Biochemist: The target is the uncharacterized 20.8 kDa protein in the FGF-VUBI intergenic region of Autographa californica nuclear polyhedrosis virus.

Its sequence is: MWTLQQPDLYAYAVHDGAKRTKIAAFDLDGTLISSKTRSKFPKNPDDWQLLPCAHKLKRLYELGYDLVVFTNQAHLGSGKIKASDLLYKLENIKKATGVPISFYVSPNKDEHRKPDTGMWREMAKQFTHIDKEQSFYVGDAAGRINLTTGQKDFSDSDRVFAKNLSLQFYTPEQFIQLDLDL

The starting minibinder, 69 residues long, is: DLYRRLRRLEDEGRRAIRRYQRSGASKRETLRRALARVADPEDRPYADFFFRVEYRAWRGATGGPDDNR

Predicted structure:
């Protein structure tokens, strides 16, 4: 169920069954979803589609991972997006993935915002033990520069978040290449 | 239907805060009273969430203490 943690974090923690020890964690925008209309900040809460990474979530769950999303949503803190619109969007994304998945949402520019680790620390309170060596983080904000086009990632916040946590990091493209059945 | 339900519960959270603003009750007591008015048990988790969002916004606007109890 959705909860508001002091006052800086929206969380949906899956409470069904025993907690596992390994975490498959993902960014949301640019990693699990994109805009259907190519909007950078879609106003319509139905303007999203699943990306290829999202289709591997069911297999990760079957392999014994708990699934978690960590997303920076500054428009929520600034009031540009209503909490009801965001919850509606996230509920439908969760339904579309078809698996138990937890969401942690940072609405402000504080210690919960990636690359700071506050969202992970709040998530970790739900667990007795997390095996970080078997856990990983996937995100598209990796600080990459395409040397042919000069295009840059929006930031490096996902890569630095994983580094601050000593987690294995993958870009979405690297994650897609993993053979989960080995 | 889910969207209309969530918008309705968000609006109810806002209205509930207005009803209890002058009660002098604690955060815990205000929340308890607001949730007691929610008839459908399936709505209570969303109502709890939206009430807390609106309560925080009210307390932040009035400069009141950040009471997480």
């Amino acid at each position: 169920m959705w909860t508001l943690q002091q006052p800086d974090l929206y969380a949906y923690a899956v409470h069904d069954g025993a907690k596992r020890t390994k975490i498959a964690a993902f960014d949301l925008d640019g990693t699990l979803i994109s805009s259907k209309t190519r909007s950078k900040f879609p106003k319509n809460p139905d303007d999203w589609q699943l990306l290829p990474c999202a289709h591997k979530l069911k297999r990760l769950y079957e392999l014994g991972y708990d699934l978690v999303v960590f997303t920076n949503q500054a428009h929520l803190g600034s009031g540009k997006i209503k909490a009801s619109d965001l919850l509606y969007k996230l509920e439908n994304i969760k339904k579309a993935t078809g698996v138990p998945i937890s969401f942690y949402v940072s609405p402000n520019k504080d210690e919960h915002r990636k690359p700071d680790t506050g969202m992970w620390r709040e998530m970790a309170k739900q667990f007795t033990h997390i095996d970080k060596e078997q856990s990983f983080y996937v995100g598209d904000a990796a600080g990459r520069i395409n040397l042919t086009t000069g295009q840059k990632d929006f930031s490096d916040s996902d890569r630095v978040f994983a580094k601050n946590l000593s987690l294995q990091f993958y870009t979405p493209e690297q994650f897609i290449q993993l053979d989960l059945d080995l | 239907d889910l969207y209309r339900r969530l918008r309705r519960l968000e609006d109810e959270g806002r209205r509930a805060i207005r009803r209890y603003q002058r009660s002098g009750a604690s955060k815990r007591e205000t929340l308890r009273r607001a949730l007691a008015r929610v008839a459908d048990p399936e709505d209570r988790p969303y109502a709890d969430f939206f009430f807390r969002v609106e309560y925080r916004a009210w307390r932040g606007a009035t400069g009141g203490p950040d009471d997480n109890r």

Where does it sit?

Structural biologist: Binder helix 1 lies along the target helix running from Ala83 to Asn92. Binder helix 3 meets that helix too, and extends over the target's N-terminal region, from Met1 to Tyr10. All the structures and binding effects are computed, and only experiments could confirm them.

Biochemist: With that design as the parent, what does N68D do? Binder Asn68 is in a loop, with no lasting target contact.

Structural biologist: It ranks about the same, so the parent stays. Aspartate finds no stable partner either, which probably explains the indifference.

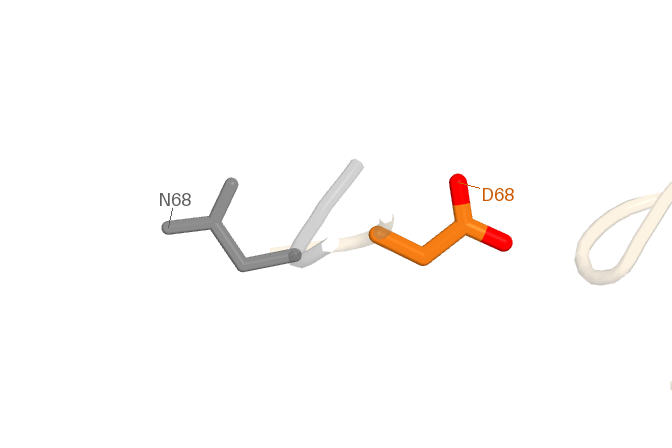
N68D with the old binder overlaid on the new pose, old side chain gray and new orange; target residues, blue in close-ups, are too distant to appear. In every panel, a dashed line is a polar contact in that particular model; only those that persist from model to model count as bonds in the text.

Biochemist: And Y3M? In helix 1, binder Tyr3 rests against target Pro45, Asp85 and Tyr88, and hydrogen-bonds to Asp85.

Structural biologist: That is a predicted loss. Methionine keeps only target Tyr88, and the pose moves. Its side chain cannot donate a hydrogen bond to Asp85, a likely part of the cost.

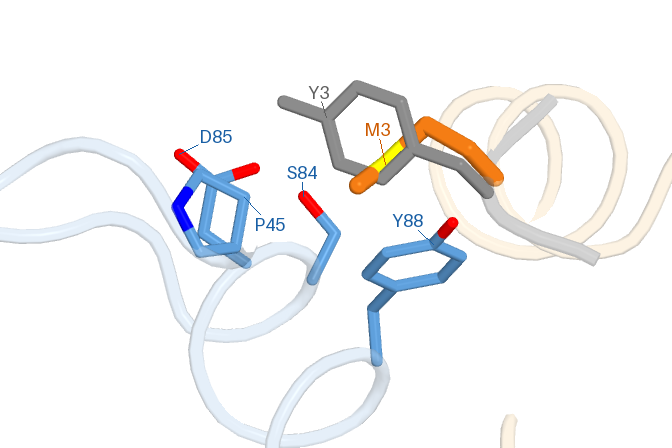
Y3M beside target Pro45, Asp85 and Tyr88.

Biochemist: Next door, binder Leu2 lies against target Tyr88 and Glu91. What about L2R?

Structural biologist: It is predicted to bind worse. Arginine forms a salt bridge with target Glu91 but leaves Tyr88. The binder shifts, and its Leu6 loses target Leu87 and Tyr88. The charge pair apparently cannot replace that hydrophobic packing.

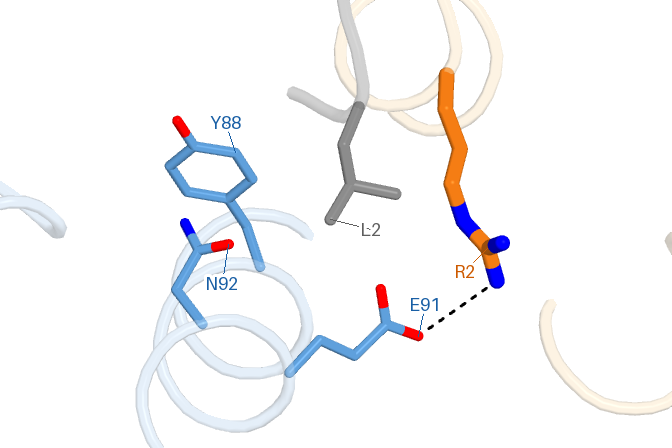
L2R with target Tyr88, Glu91 and Asn92.

Biochemist: How does Y3R fare, replacing the tyrosine that hydrogen-bonds to target Asp85?

Structural biologist: It ranks far better and becomes the parent. Arginine retains packing with target Pro45 and Tyr88 and makes a salt bridge to Asp85, while binder Leu6 adds contact with target Ser84. A long aliphatic stem with a positive tip plausibly suits this patch of rings and acid.

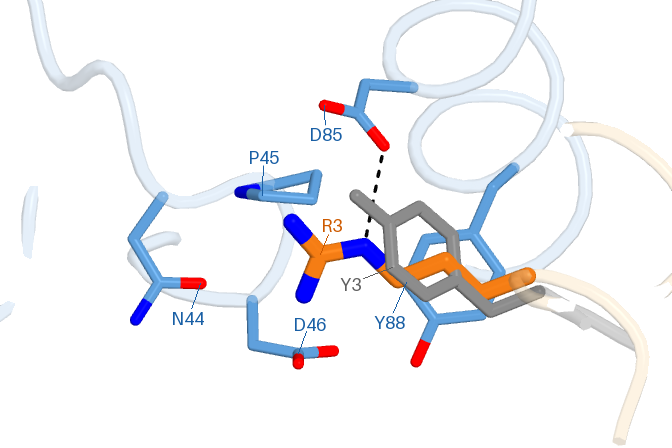
Y3R among target Pro45, Asp46, Asp85 and Tyr88.

Biochemist: So binder Arg3 now touches target Pro45, Asp85 and Tyr88. What happens with R3V?

Structural biologist: The change is expected to reduce affinity. Valine reaches only target Tyr88, and the binder repositions. Like methionine, it has nothing polar to offer Asp85, which may be their shared weakness.

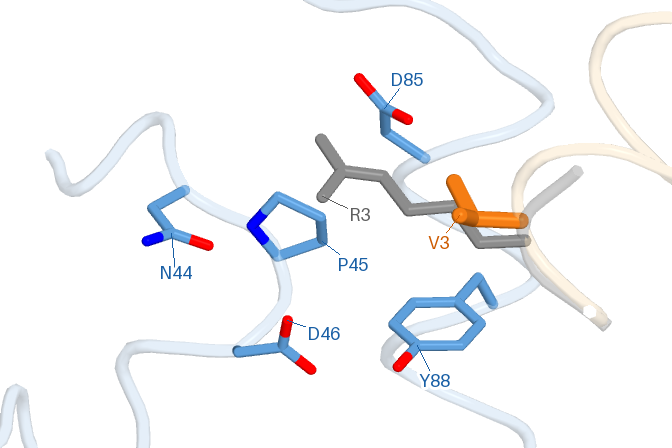
R3V near target Pro45, Asp85 and Tyr88.

Biochemist: In helix 3, binder Tyr46 leans on target Glu91 and hydrogen-bonds to it. What about Y46V?

Structural biologist: This variant ranks worse. Valine has no persistent target contact, and the pose alters. It is probably too short to span the gap, and its beta-branching is also less suited to a helix.

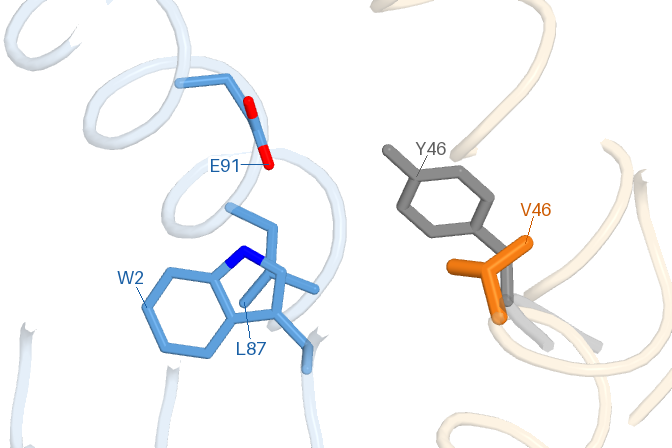
Y46V with target Trp2, Leu87 and Glu91.

Biochemist: What does N68D do in this parent, where binder Asn68 still lacks a target partner?

Structural biologist: It is predicted to be harmless, but is not kept. The aspartate again stays unengaged.

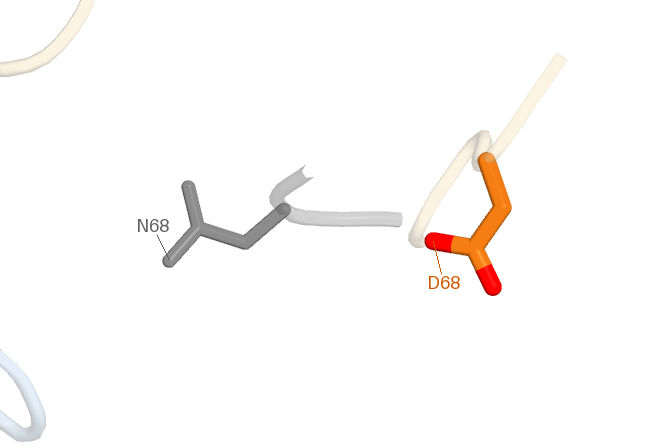
N68D with the old binder superposed on the new pose and no target residue near enough to draw.

Biochemist: And Y46H, at the binder tyrosine that bonds to target Glu91?

Structural biologist: The ranking is essentially unchanged, so tyrosine stays. Histidine preserves the hydrogen bond to Glu91, suggesting that a smaller polar ring can do much the same job.

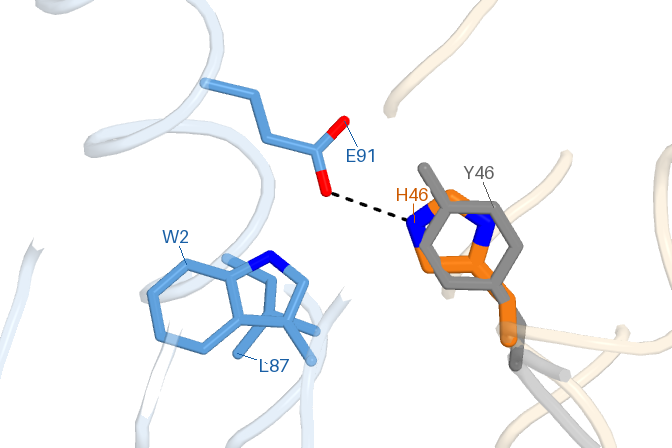
Y46H beside target Trp2, Leu87 and Glu91.

Biochemist: R3E changes the binder arginine paired with target Asp85. How does it compare?

Structural biologist: It is predicted to be harmful. Glutamate still touches target Tyr88, but loses Pro45 and the salt bridge. It also puts negative charge near target Asp46 and Asp85, so repulsion likely contributes.

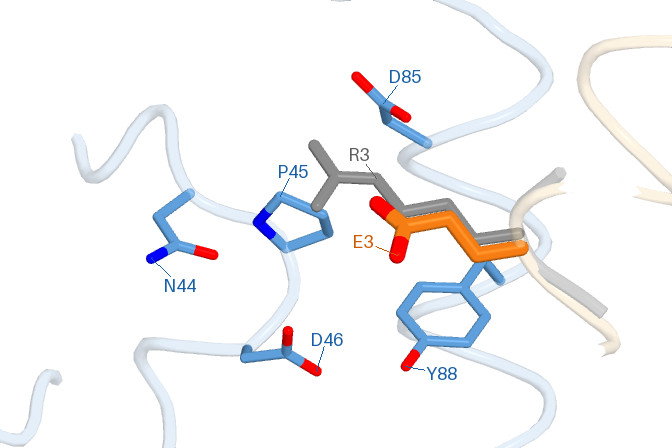
R3E among target Pro45, Asp46, Asp85 and Tyr88.

Biochemist: Binder Arg7, a turn along helix 1, also forms a salt bridge with target Asp85 in this parent. What about R7N?

Structural biologist: It ranks level with the parent, which stays. Asparagine hydrogen-bonds to target Lys82, Ser84 and Asp85, and these bonds may compensate for the missing charge pair.

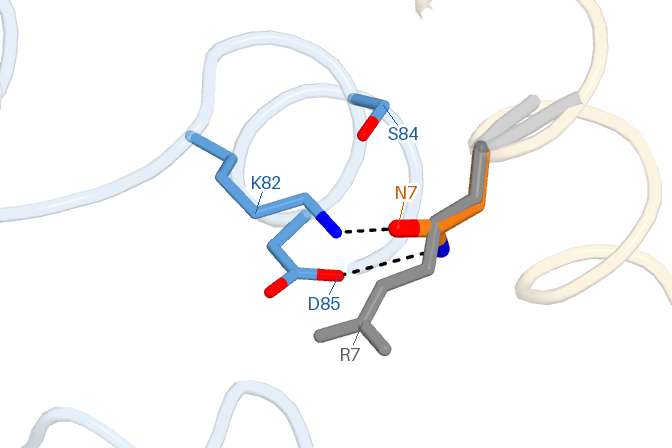
R7N with target Lys82, Ser84 and Asp85.

Biochemist: And N68Q, at the binder's unengaged loop asparagine?

Structural biologist: The prediction is neutral, and the change is not retained. Glutamine makes no lasting target contact either, so the extra length seems to matter little.

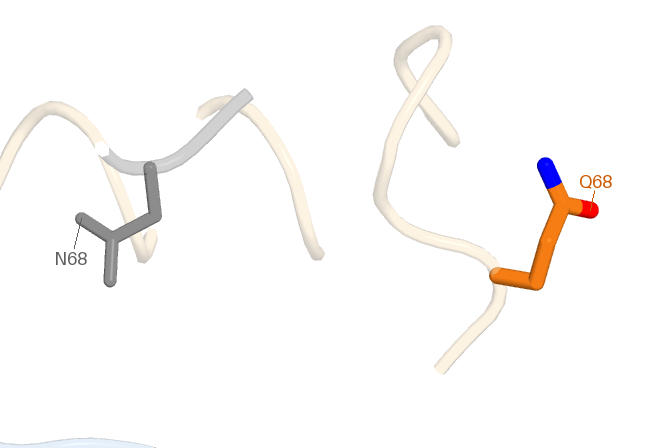
N68Q with the old binder overlaid on the new pose and no target residue within drawing range.

Biochemist: Binder Phe50, in helix 3, sits against target Ala83, Ser84 and Leu87. What does F50L do?

Structural biologist: It probably ranks worse, so phenylalanine stays. Leucine touches the same residues, but the pose moves and binder Glu10 loses its hydrogen bond to the backbone of target Ala83. The larger ring may seat the binder better, though that is tentative.

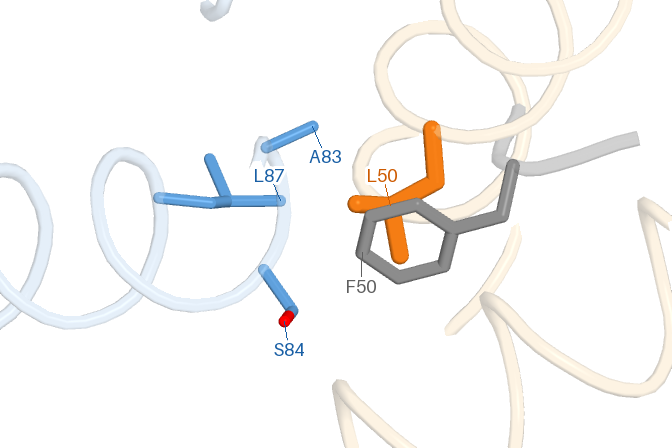
F50L against target Ala83, Ser84 and Leu87.

Biochemist: What about A16V? Binder Ala16, in helix 1, has no regular contact with the target.

Structural biologist: The variant is predicted to bind worse. Valine makes no such contact either, and although binder Pro45 loses target Met1, the contacts do not clearly explain the result. Valine's lower helix propensity is one possibility.

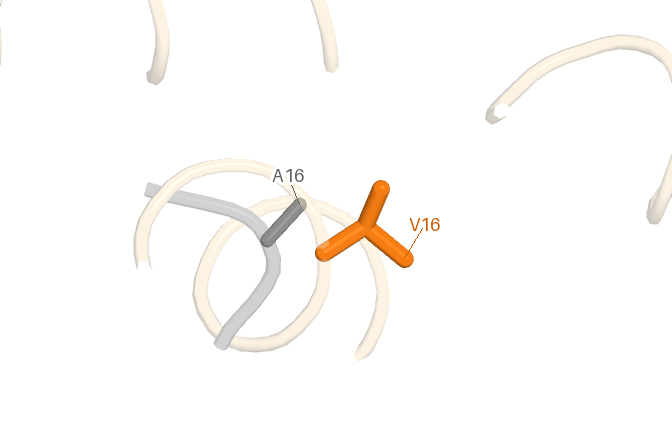
A16V, with no target residue close enough to show.

Biochemist: How about Y46L, replacing the binder tyrosine that touches and bonds to target Glu91?

Structural biologist: It gives a slight predicted gain and becomes the parent. Leucine gives up Glu91 and settles against target Trp2. Taken with valine and histidine, this suggests the position needs to reach the target, through either a hydrogen bond or hydrophobic contact.

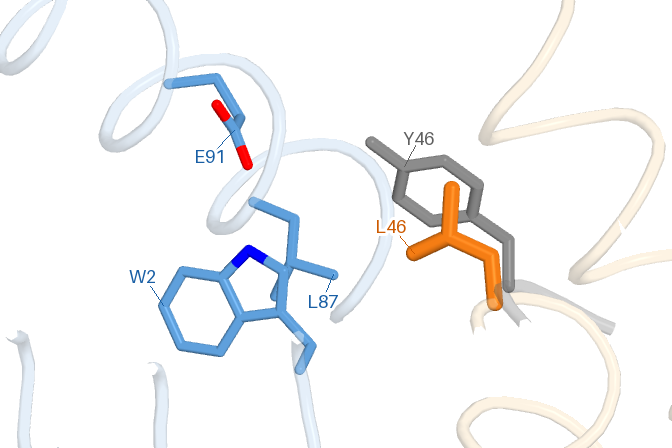
Y46L near target Trp2, Leu87 and Glu91.

Biochemist: Farther along helix 3, binder Gly60 has no stable target partner. What does G60R do?

Structural biologist: It is expected to enhance affinity, and this variant is the new parent. Arginine forms a salt bridge with target Asp8 and lies against target Asn108. That probably extends the interface, and replacing glycine may also steady the helix.

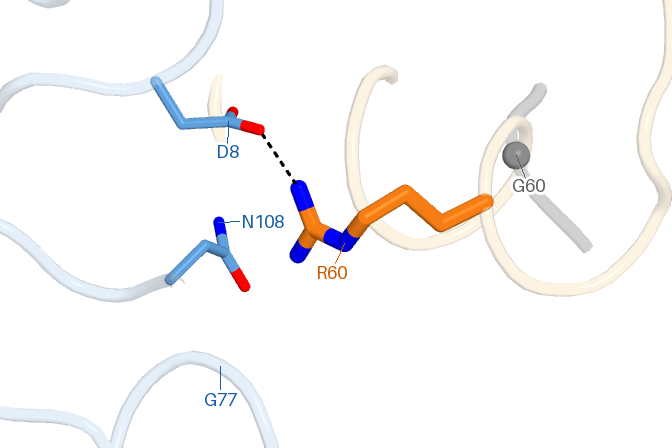
G60R with target Asp8, Gly77 and Asn108.

Biochemist: And R3Y in this parent? Binder Arg3 still contacts target Pro45 and Tyr88 and pairs with Asp85.

Structural biologist: It ranks about the same, so arginine stays. Tyrosine hydrogen-bonds to target Asp85 and rests against it and Tyr88. Arginine's large earlier advantage therefore seems to depend on the rest of the binder, in a way the contacts do not explain.

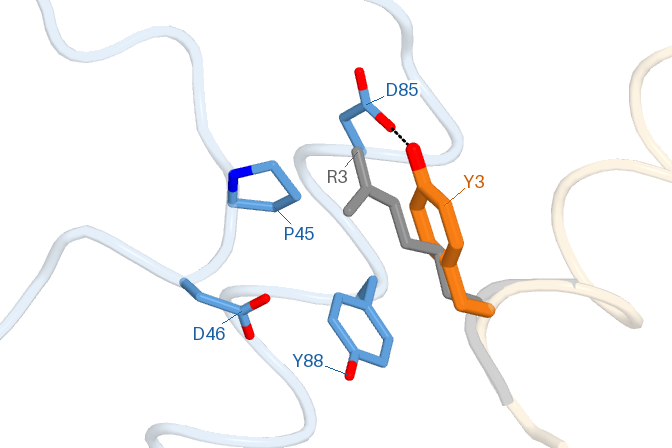
R3Y beside target Pro45, Asp46, Asp85 and Tyr88.

Biochemist: Which design comes out best overall?

Structural biologist: The one carrying Y3R+Y46L+G60R. It ranks far better than the start, and its interface is predicted with confidence.

Its sequence is: DLRRRLRRLEDEGRRAIRRYQRSGASKRETLRRALARVADPEDRPLADFFFRVEYRAWRRATGGPDDNR

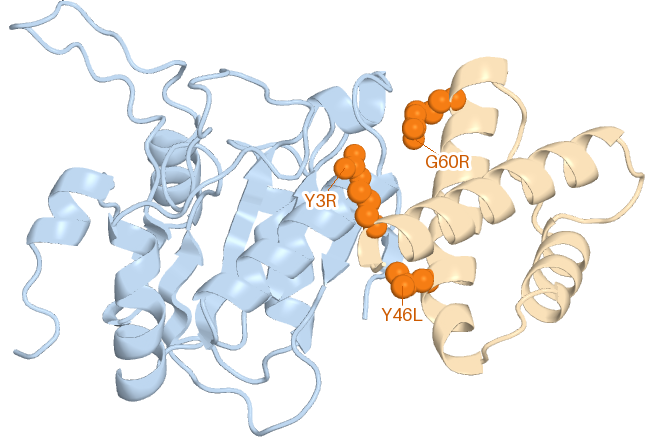
The whole final complex, target pale blue and binder pale orange, with the Y3R+Y46L+G60R side chains as orange spheres.

Biochemist: So what does this target want from a binder?

Structural biologist: On binder helix 1, the predictions favor hydrophobic packing around target Tyr88, supplied by Leu2 and Leu6. Position 3 does best when it both packs there and bonds to target Asp85, as arginine does, with tyrosine comparable in the final background. Position 7 accepts arginine or asparagine, each making polar contact with that aspartate.

On binder helix 3, they favor leucine at 46 by a small margin, probably phenylalanine at 50, and arginine at 60 facing target Asp8. Binder Phe49, Arg52, Val53 and Arg56 cover the target's N-terminal region, and binder Glu10 in helix 1 bonds to target Ala83 and Ser84, but no variant tests these positions or Leu6.

Binder position 68 appears indifferent to the changes tried. The predictions argue against methionine, valine or glutamate at 3, valine at 16 or 46, and trading the packing of Leu2 for a salt bridge.